# Fitting a nanobody to the helical face of a HepT-like domain

A tyrosine on one of the target's helices is the landmark of this site, with both CDR1 and CDR2 of the starting nanobody resting against it. The target is a HepT-like ribonuclease domain-containing protein from Mycoplasmopsis, and the binder is a 115-residue VHH. All structures and outcomes here are computed predictions, not laboratory measurements.

Target sequence: MKYIYKNKEIQDLMDQIHFWTGSIIHCIQKLEYKLALLVSVNKISYWYKKNKNYIEHKQLMIKAEQKAEKELSKLNHESFGRLVNQANQIKILNHNETKELMYIVEFRNKLVHQYFKKLIFSMEDKNIKNILQSDLITFKNIFDISRQWYLNLKQKWIFYAMQYEENIKNN

Starting nanobody: QVQLQESGGGLVQPGGSLRLSCAASGSISSLAIFGWYRQPPGKQREWVATILGYSYTNYADSVKGRFAISRDNAKNTVYLQMNDLKPEDTAVYYCNANTLGSHSWGQGTQVTVSS

Predicted structure:
């Protein structure tokens, strides 16, 4: 629905809110996918180490690839919150990192399920301009923290990928 | 609802420092995002700093490198350390708590930077 707002200033603020909502959701989905990859690789690396002395190398690599594909498919159907908790359980995330990512999970849930419903009533508020300006600052900051976490997980991925390749070469 | 009480404002010379405190009470959400805003004389309220989550901070360009926002979760208190103060930092400073669809503001504390 194209909005007919009381004036151009409120229209411009709502356009920005819509833009940053899309940017936040996109960034969080990329973050979720990267975390699933990290969890998958870690579980397969552990399995590989336990089985390398009992399975022929060629067969071991085939089984490792099959397990990685199965695990990633499974993890892509998990909720973001459950994925964060799994990552903590296998020590990919420490306690503070888990709390920071759970904060992002809770924010996404409120954005998706509550924010725009509440905004229907806030549009009648005399202070709607100040409300939207404060929300916009919040959205920009949530995007920034989510993007920084995406980069942080990308660095963790590179680290684990390099460790996995080194372990294979030394066998 | 969250109630906010600012303190620590005052008169200071240019180059000086002040530490503002914002005590939060009531039902405080773990999702709450705290910020500092200021309103200079005759001007609109402007954003100064935000702290979200446990360690993420962000600042307006005009205060970056001089101001630091922090949070003590045990005391439910948010701080703004203001260093190298300039006359243009003169304003009423407000604390804000934002929980998406719920906003709380303090009553403000005056900061005056004057020789």
């Amino acid at each position: 629905m194209k909005y007919i707002y009381k004036n151009k200033e409120i229209q411009d603020l709502m356009d920005q809110i819509h833009f940053w909502t899309g940017s936040i959701i996109h960034c969080i989905q990329k973050l979720e996918y990267k975390l699933a990859l990290l969890v998958s690789v870690n579980k397969i690396s552990y399995w590989y180490k336990k089985n390398k002395n009992y399975i022929e190398h060629k067969q071991l690599m085939i089984k490792a690839e099959q397990k990685a594909e199965k695990e990633l498919s499974k993890l892509n159907h998990e909720s973001f919150g459950r994925l964060v908790n799994q990552a903590n359980q296998i020590k990919i995330l420490n306690h503070n990192e888990t709390k920071e990512l759970m904060y992002i999970v809770e924010f996404r849930n409120k954005l998706v399920h509550q924010y725009f419903k509440k905004l229907i009533f806030s549009m009648e508020d005399k202070n709607i301009k100040n409300i939207l300006q404060s929300d916009l600052i919040t959205f920009k900051n949530i995007f920034d923290i989510s993007r920084q976490w995406y980069l942080n997980l990308k660095q963790k991925w590179i680290f684990y990928a390099m460790q996995y390749e080194e372990n294979i070469k030394n066998n | 609802q969250v109630q906010l009480q600012e303190s620590g404002g005052g008169l200071v010379q240019p180059g000086g420092s002040l530490r503002l405190s914002c005590a939060a009470s009531g039902s405080i959400s773990s999702l709450a995002i705290f910020g500092w805003y200021r309103q200079p004389p005759g001007k609109q309220r402007e954003w100064v700093a935000t702290i979200l989550g446990y360690s993420y901070t962000n600042y307006a360009d005009s205060v970056k490198g001089r101001f630091a926002i922090s949070r003590d979760n045990a005391k439910n208190t948010v701080y703004l350390q203001m260093n190298d103060l300039k006359p243009e930092d003169t304003a009423v400073y407000y604390c804000n708590a934002n929980t998406l669809g719920s906003h709380s503001w303090g009553q403000g504390t005056q900061v005056t930077v004057s020789s």

Numbering runs sequentially along each chain rather than by an antibody scheme. Every substitution is in the nanobody, and each design is built on and compared with the current lead, initially the starting sequence.

## Design 1: Tyr56 to Lys

Tyr56, in CDR2, lies against the target's Glu100, Ile145 and Trp149. The Lys variant probably binds about as well, according to the prediction, so the lead stays.

Lysine keeps the Ile145 contact and forms a salt bridge with the target's Asp144, while leaving Glu100 and Trp149. The new charge pair plausibly makes up for the lost ring.

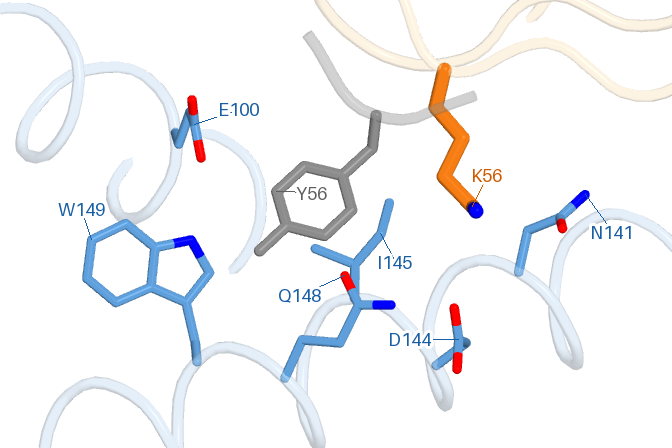
Tyr56 to Lys near the target's Glu100, Asp144, Ile145 and Trp149, with the old side chain gray, the new one orange and target residues blue. Dashes in these pictures mark polar contacts in a single prediction; the discussion ignores those that don't recur across predictions.

## Design 2: Leu52 to Arg, Thr99 to Lys and Gly101 to Tyr

Leu52 of CDR2 nestles among the target's Tyr103, Asn141, Ile142 and Ile145. In CDR3, Thr99 grazes the target's Lys110, and Gly101 brushes its Tyr115 and Lys118. With these substitutions, recognition of the target is expected to deteriorate sharply, and none is kept.

The variant has no reliable modelled placement, so its contacts are unknown. Arginine in a largely hydrophobic pocket is a reasonable suspect, but charge repulsion at 99 or crowding at 101 could also contribute.

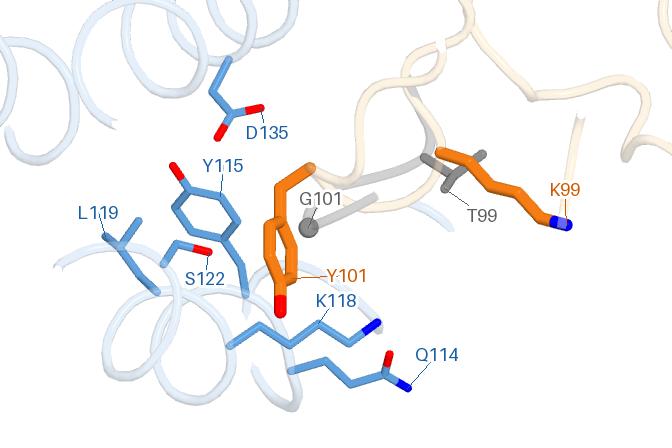
Gly101 to Tyr and Thr99 to Lys, overlaid on the earlier design's pose, with the target's Gln114, Tyr115, Lys118 and Leu119.

## Design 3: Ser30 to Gln

Ser30, in CDR1, hydrogen bonds to the target's Glu106. With Gln here, the predicted interaction is essentially unaffected, and the lead is unchanged.

Glutamine only skims the target's Tyr103 and Glu106, while the binder's Thr99 picks up a backbone hydrogen bond with the target's Lys110. Either the serine's bond is worth little or the new one offsets its loss.

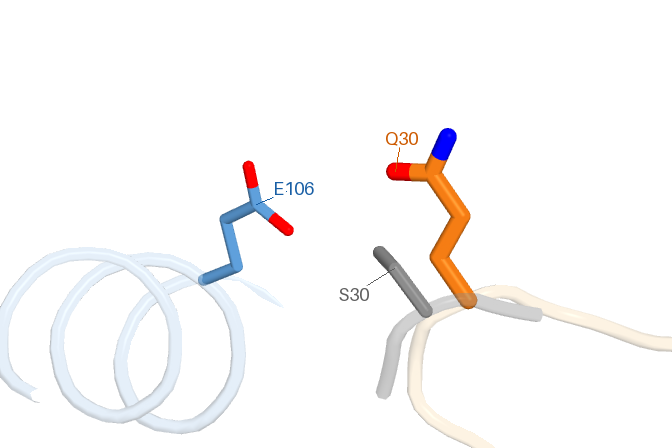
Ser30 to Gln beside the target's Glu106.

## Design 4: Asn58 to Leu

Asn58 of CDR2 sits against the target's Asn141 and hydrogen bonds to it. The Leu variant comes out as a likely looser binder in the prediction, so Asn58 stays.

No trustworthy pose emerges to inspect. Leucine is close to asparagine in size but its side chain cannot hydrogen bond, which suggests that this spot needs a polar partner.

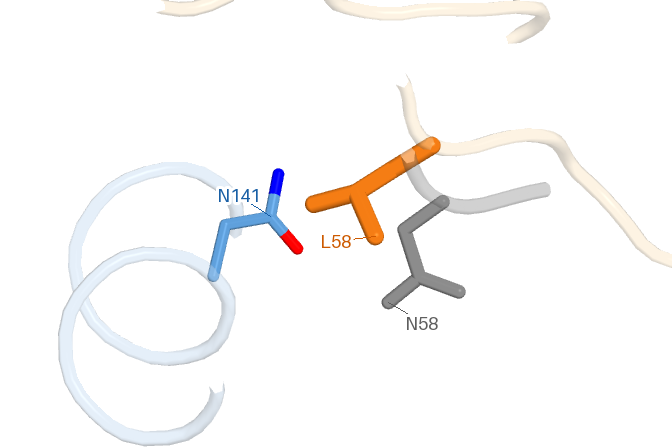
Asn58 to Leu beside the target's Asn141.

## Design 5: Tyr56 to Phe

This removes just the hydroxyl from the ring that meets the target's Glu100, Ile145 and Trp149. Judged against the current lead, the modelled hold is neither firmer nor looser, and tyrosine remains.

Phenylalanine preserves those contacts and also reaches the target's Tyr103. The hydroxyl seems dispensable in this background.

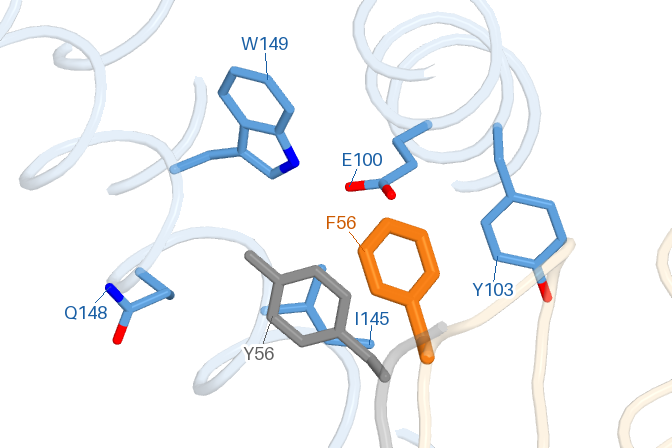
Tyr56 to Phe among the target's Glu100, Tyr103, Ile145 and Trp149.

## Design 6: Ser30 to Asp

An acid replaces the serine that bonds to the target's Glu106. Predicted engagement persists at about the same level, so the lead stands.

Aspartate loses that bond and makes only glancing contact with the target's Tyr103. The binder's Asn98 also drops its hydrogen bond to the target's Ser134. Tolerating a negative charge near a glutamate suggests that position 30 is loosely constrained.

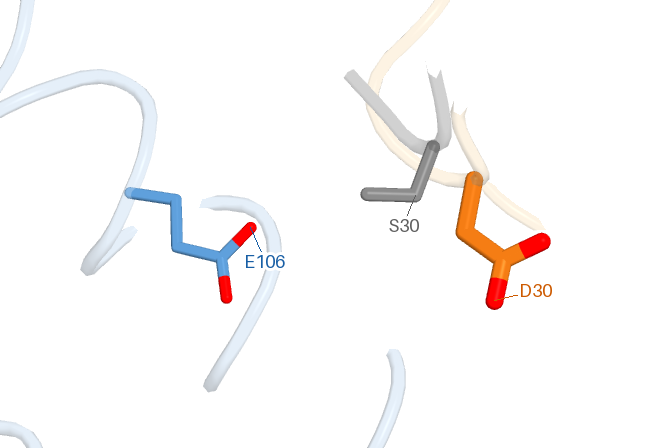
Ser30 to Asp beside the target's Glu106.

## Design 7: Ile33 to His

Ile33, in CDR1, touches the target's Tyr103, Thr138 and Ile142. The His variant is predicted to bind about equally, and it is not adopted.

Histidine keeps only Thr138, now with a hydrogen bond, and the binder's Leu52 slips off the target's Ile145. This looks like an even trade of hydrophobic contact for polar contact.

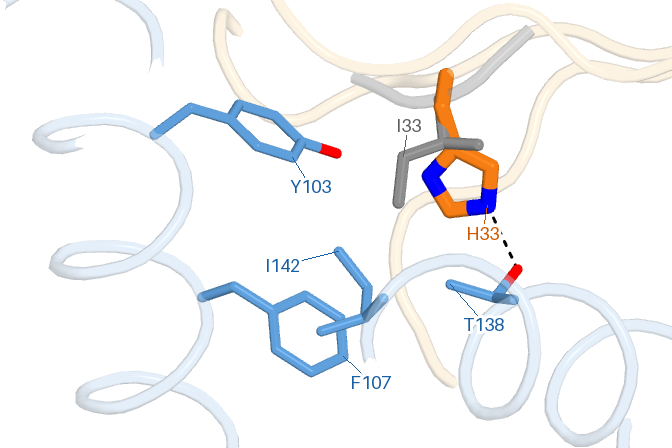
Ile33 to His among the target's Tyr103, Phe107, Thr138 and Ile142.

## Design 8: Ser30 to Gly

This deletes the side chain that bonds to the target's Glu106. Should it go, recognition is expected to continue much as before, and the lead again keeps serine.

Glycine merely brushes the target's Tyr103. Since Gln, Asp and Gly all give up the bond at no evident cost, it probably contributes little.

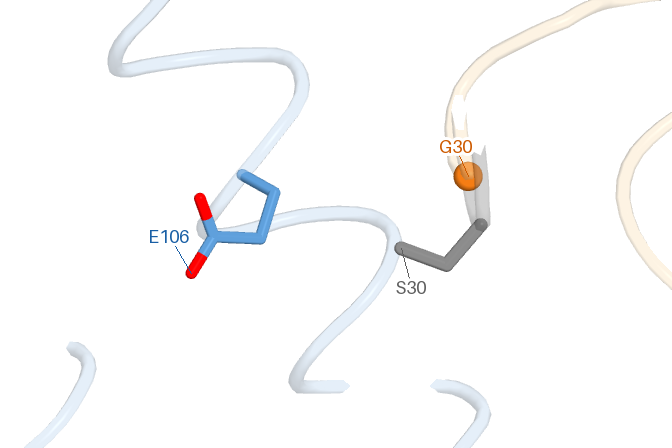
Ser30 to Gly beside the target's Glu106.

## Design 9: Leu52 to Ile

Leu52 occupies the pocket formed by the target's Tyr103, Asn141, Ile142 and Ile145. With Ile there, the modelled interaction is favoured, and this design becomes the current lead.

Isoleucine touches the same residues. Elsewhere, the binder's Tyr56 gains a hydrogen bond to the target's Asn141, and its Asn98 loses the one to Ser134. Branching nearer the backbone may fit the pocket better or steady CDR2, though the contacts alone do not settle the reason.

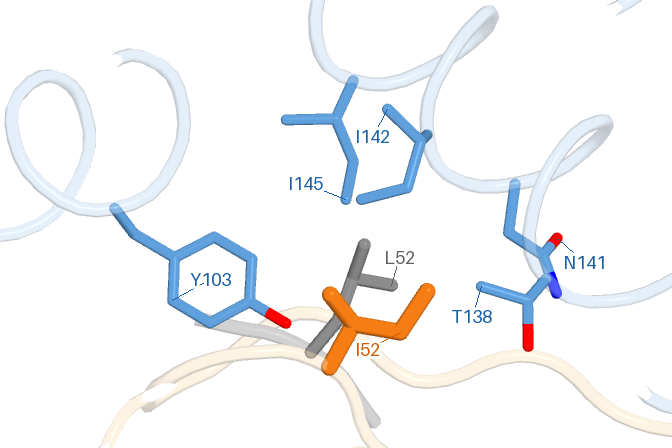
Leu52 to Ile among the target's Tyr103, Asn141, Ile142 and Ile145.

## Design 10: Leu31 to Ile

Leu31 of CDR1 makes a backbone hydrogen bond with the target's Tyr103 and lies against Tyr103, Glu106, Phe107 and Lys110. The prediction puts the Ile variant roughly on par with the current lead, which retains leucine.

Only the Phe107 contact disappears, and the binder's Ser30 regains its bond to the target's Glu106. Either isomer apparently covers enough of this patch.

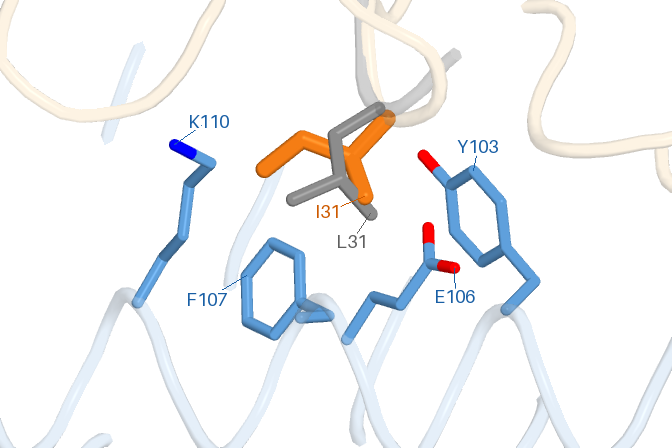
Leu31 to Ile against the target's Tyr103, Glu106, Phe107 and Lys110.

## Design 11: Tyr56 to Val

In the current lead, Tyr56 hydrogen bonds to the target's Asn141 and Asp144 and rests against Asn141 and Ile145. Judged against that lead, the Val variant's predicted hold is looser, so it is dropped.

Valine retains only Ile145, and the binder's Ser55 loses a hydrogen bond to the target's Glu100. Because Lys and Phe are both tolerated in the starting background, the likely problem is valine's short reach.

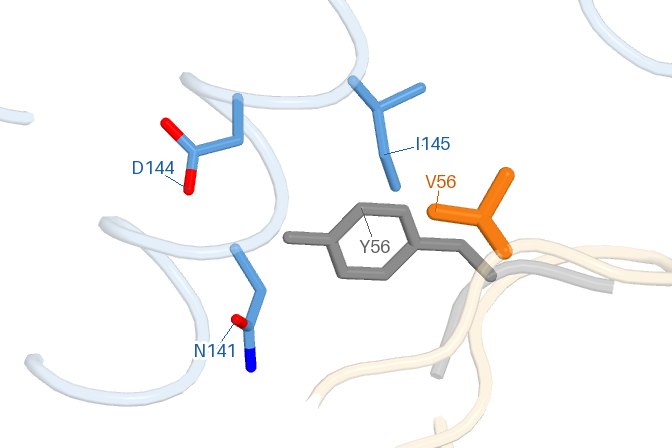
Tyr56 to Val near the target's Asn141, Asp144 and Ile145.

## Design 12: Gly53 to Met

Gly53, in CDR2, has only marginal contact with the target's Tyr103. Computed engagement intensifies with Met, and this design takes over as the current lead, carrying Ile52 with it.

Methionine lies along the target's Glu100 and Tyr103. The binder's Tyr56 leans on Glu100 and hydrogen bonds to it, giving up its bond to Asn141, while framework Gln44 gains a bond to the target's Lys129. The binder's Tyr54 and Ser55 lose their links to the target's Lys99 and Glu100, respectively. The benefit plausibly comes from a flexible, nonpolar side chain filling space that glycine leaves empty.

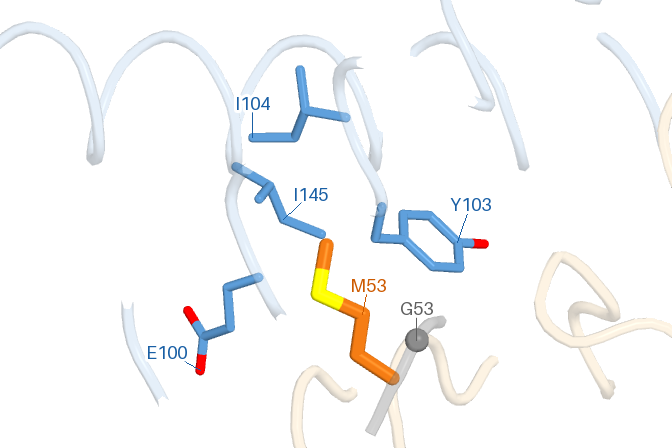
Gly53 to Met among the target's Glu100, Tyr103, Ile104 and Ile145.

## Design 13: Ser29 to Asp, Ile33 to Val and Gly101 to Ala

Ser29 of CDR1 has no consistent target contact, and Ile33 now rests just on the target's Thr138. Gly101 skims the target's Tyr115, Lys118, Ser122 and Asp135. This variant probably binds better, the prediction says, and all three substitutions enter the current lead.

Asp29 forms a salt bridge with the target's Lys110, Val33 keeps Thr138, and Ala101 lightly touches Lys110, Gln114 and Lys118. The binder's Met53 extends to the target's Ile145, while framework Tyr37 loses a hydrogen bond to the target's Ser134. The salt bridge is an attractive explanation, but no design separates it from the other changes.

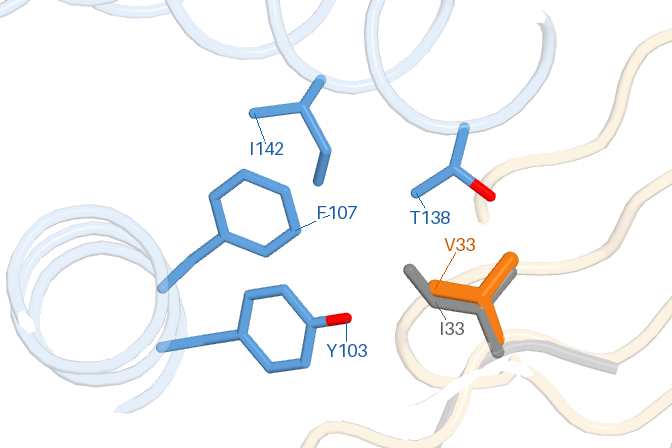
Ile33 to Val among the target's Tyr103, Phe107, Thr138 and Ile142.

## Design 14: Leu31 to Lys, Asn96 to Gln and Leu100 to Gln

Leu31 covers the target's Tyr103, Glu106, Phe107 and Lys110. In CDR3, Asn96 hydrogen bonds to the target's Ser134, and Leu100 tucks among its Phe107, Lys110, Tyr115 and Phe139. Should these substitutions be made, recognition is predicted to deteriorate, so the lead stays.

Lys31 keeps the backbone bond with Tyr103 and forms a salt bridge with Glu106, but leaves Phe107 and Lys110. Gln96 still bonds to Ser134. Gln100 bonds to the backbone of the target's Phe107 and Leu111 but loses Phe139. Other contacts shift too: the binder's Ala101 gains the target's Tyr115 and Leu119, while its Met53 loses Ile145. The new polar bonds may not repay the loss of leucines from an aromatic surface, though no single substitution can be blamed.

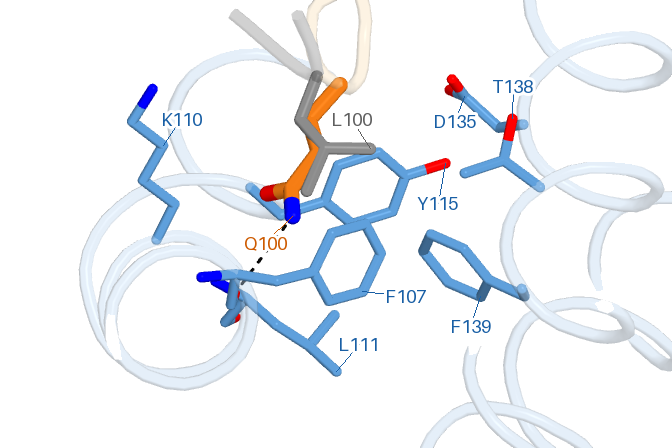
Leu100 to Gln among the target's Phe107, Lys110, Leu111, Tyr115 and Phe139.

## Design 15: Tyr56 to Leu

Tyr56 now hydrogen bonds to the target's Glu100 and lies across Glu100 and Ile145. With Leu, the modelled interaction is disfavoured, and tyrosine is retained.

Like valine, leucine reaches only Ile145. The binder's Met53 also loses that residue, although its Ala101 gains the target's Tyr115. Hydrophobicity alone seems insufficient, since the tolerated side chains all reach additional partners.

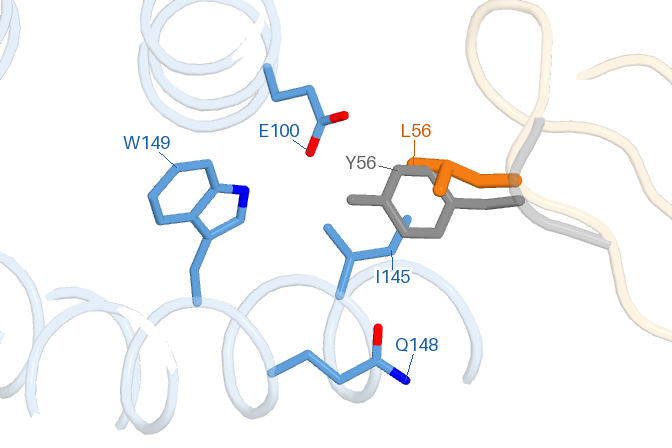
Tyr56 to Leu near the target's Glu100, Ile145 and Trp149.

## The overall best design

Design 13 is the best, combining Ser29 to Asp, Ile33 to Val, Leu52 to Ile, Gly53 to Met and Gly101 to Ala. It is predicted to bind far better than the start, with a confidently modelled interface.

Final nanobody: QVQLQESGGGLVQPGGSLRLSCAASGSIDSLAVFGWYRQPPGKQREWVATIIMYSYTNYADSVKGRFAISRDNAKNTVYLQMNDLKPEDTAVYYCNANTLASHSWGQGTQVTVSS

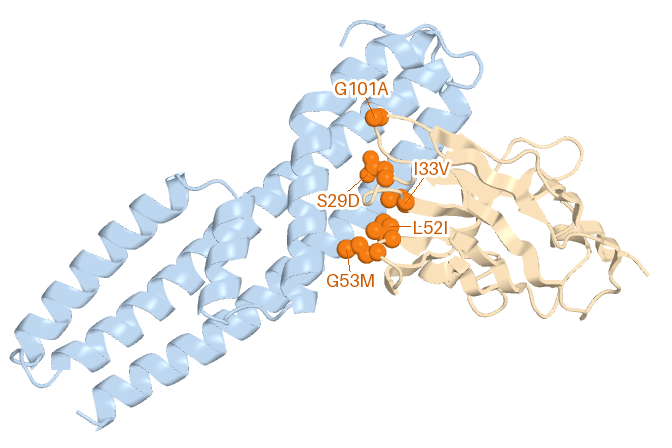
The final complex, with the target pale blue, the nanobody pale orange and the side chains that differ from the start as orange spheres.

## What this target wants from a binder

The predictions favor nonpolar coverage around the target's Tyr103 and Ile145, supplied by the binder's Ile52 and Met53. Position 56 does best with a far-reaching side chain: Tyr, or Phe or Lys in the starting background. The binder's Leu31 and Leu100 cover the patch around the target's Phe107, with Ile also acceptable at 31.

The favored polar contacts include the binder's Asn58 with the target's Asn141, and possibly Asp29 with the target's Lys110. In the final model, the binder's Asn98 also bonds to the target's Ser134, Asp135 and Thr138, and framework Trp47 rests on the target's Ile137, though neither is tested by substitution. Position 30 is permissive, and 33 accepts Ile, His or, alongside other changes, Val.

The predictions argue against Val or Leu at 56 and Leu at 58. They also disfavor Arg52 with Lys99 and Tyr101, and Lys31 with Gln96 and Gln100, but those warnings apply to the combinations rather than to any one member.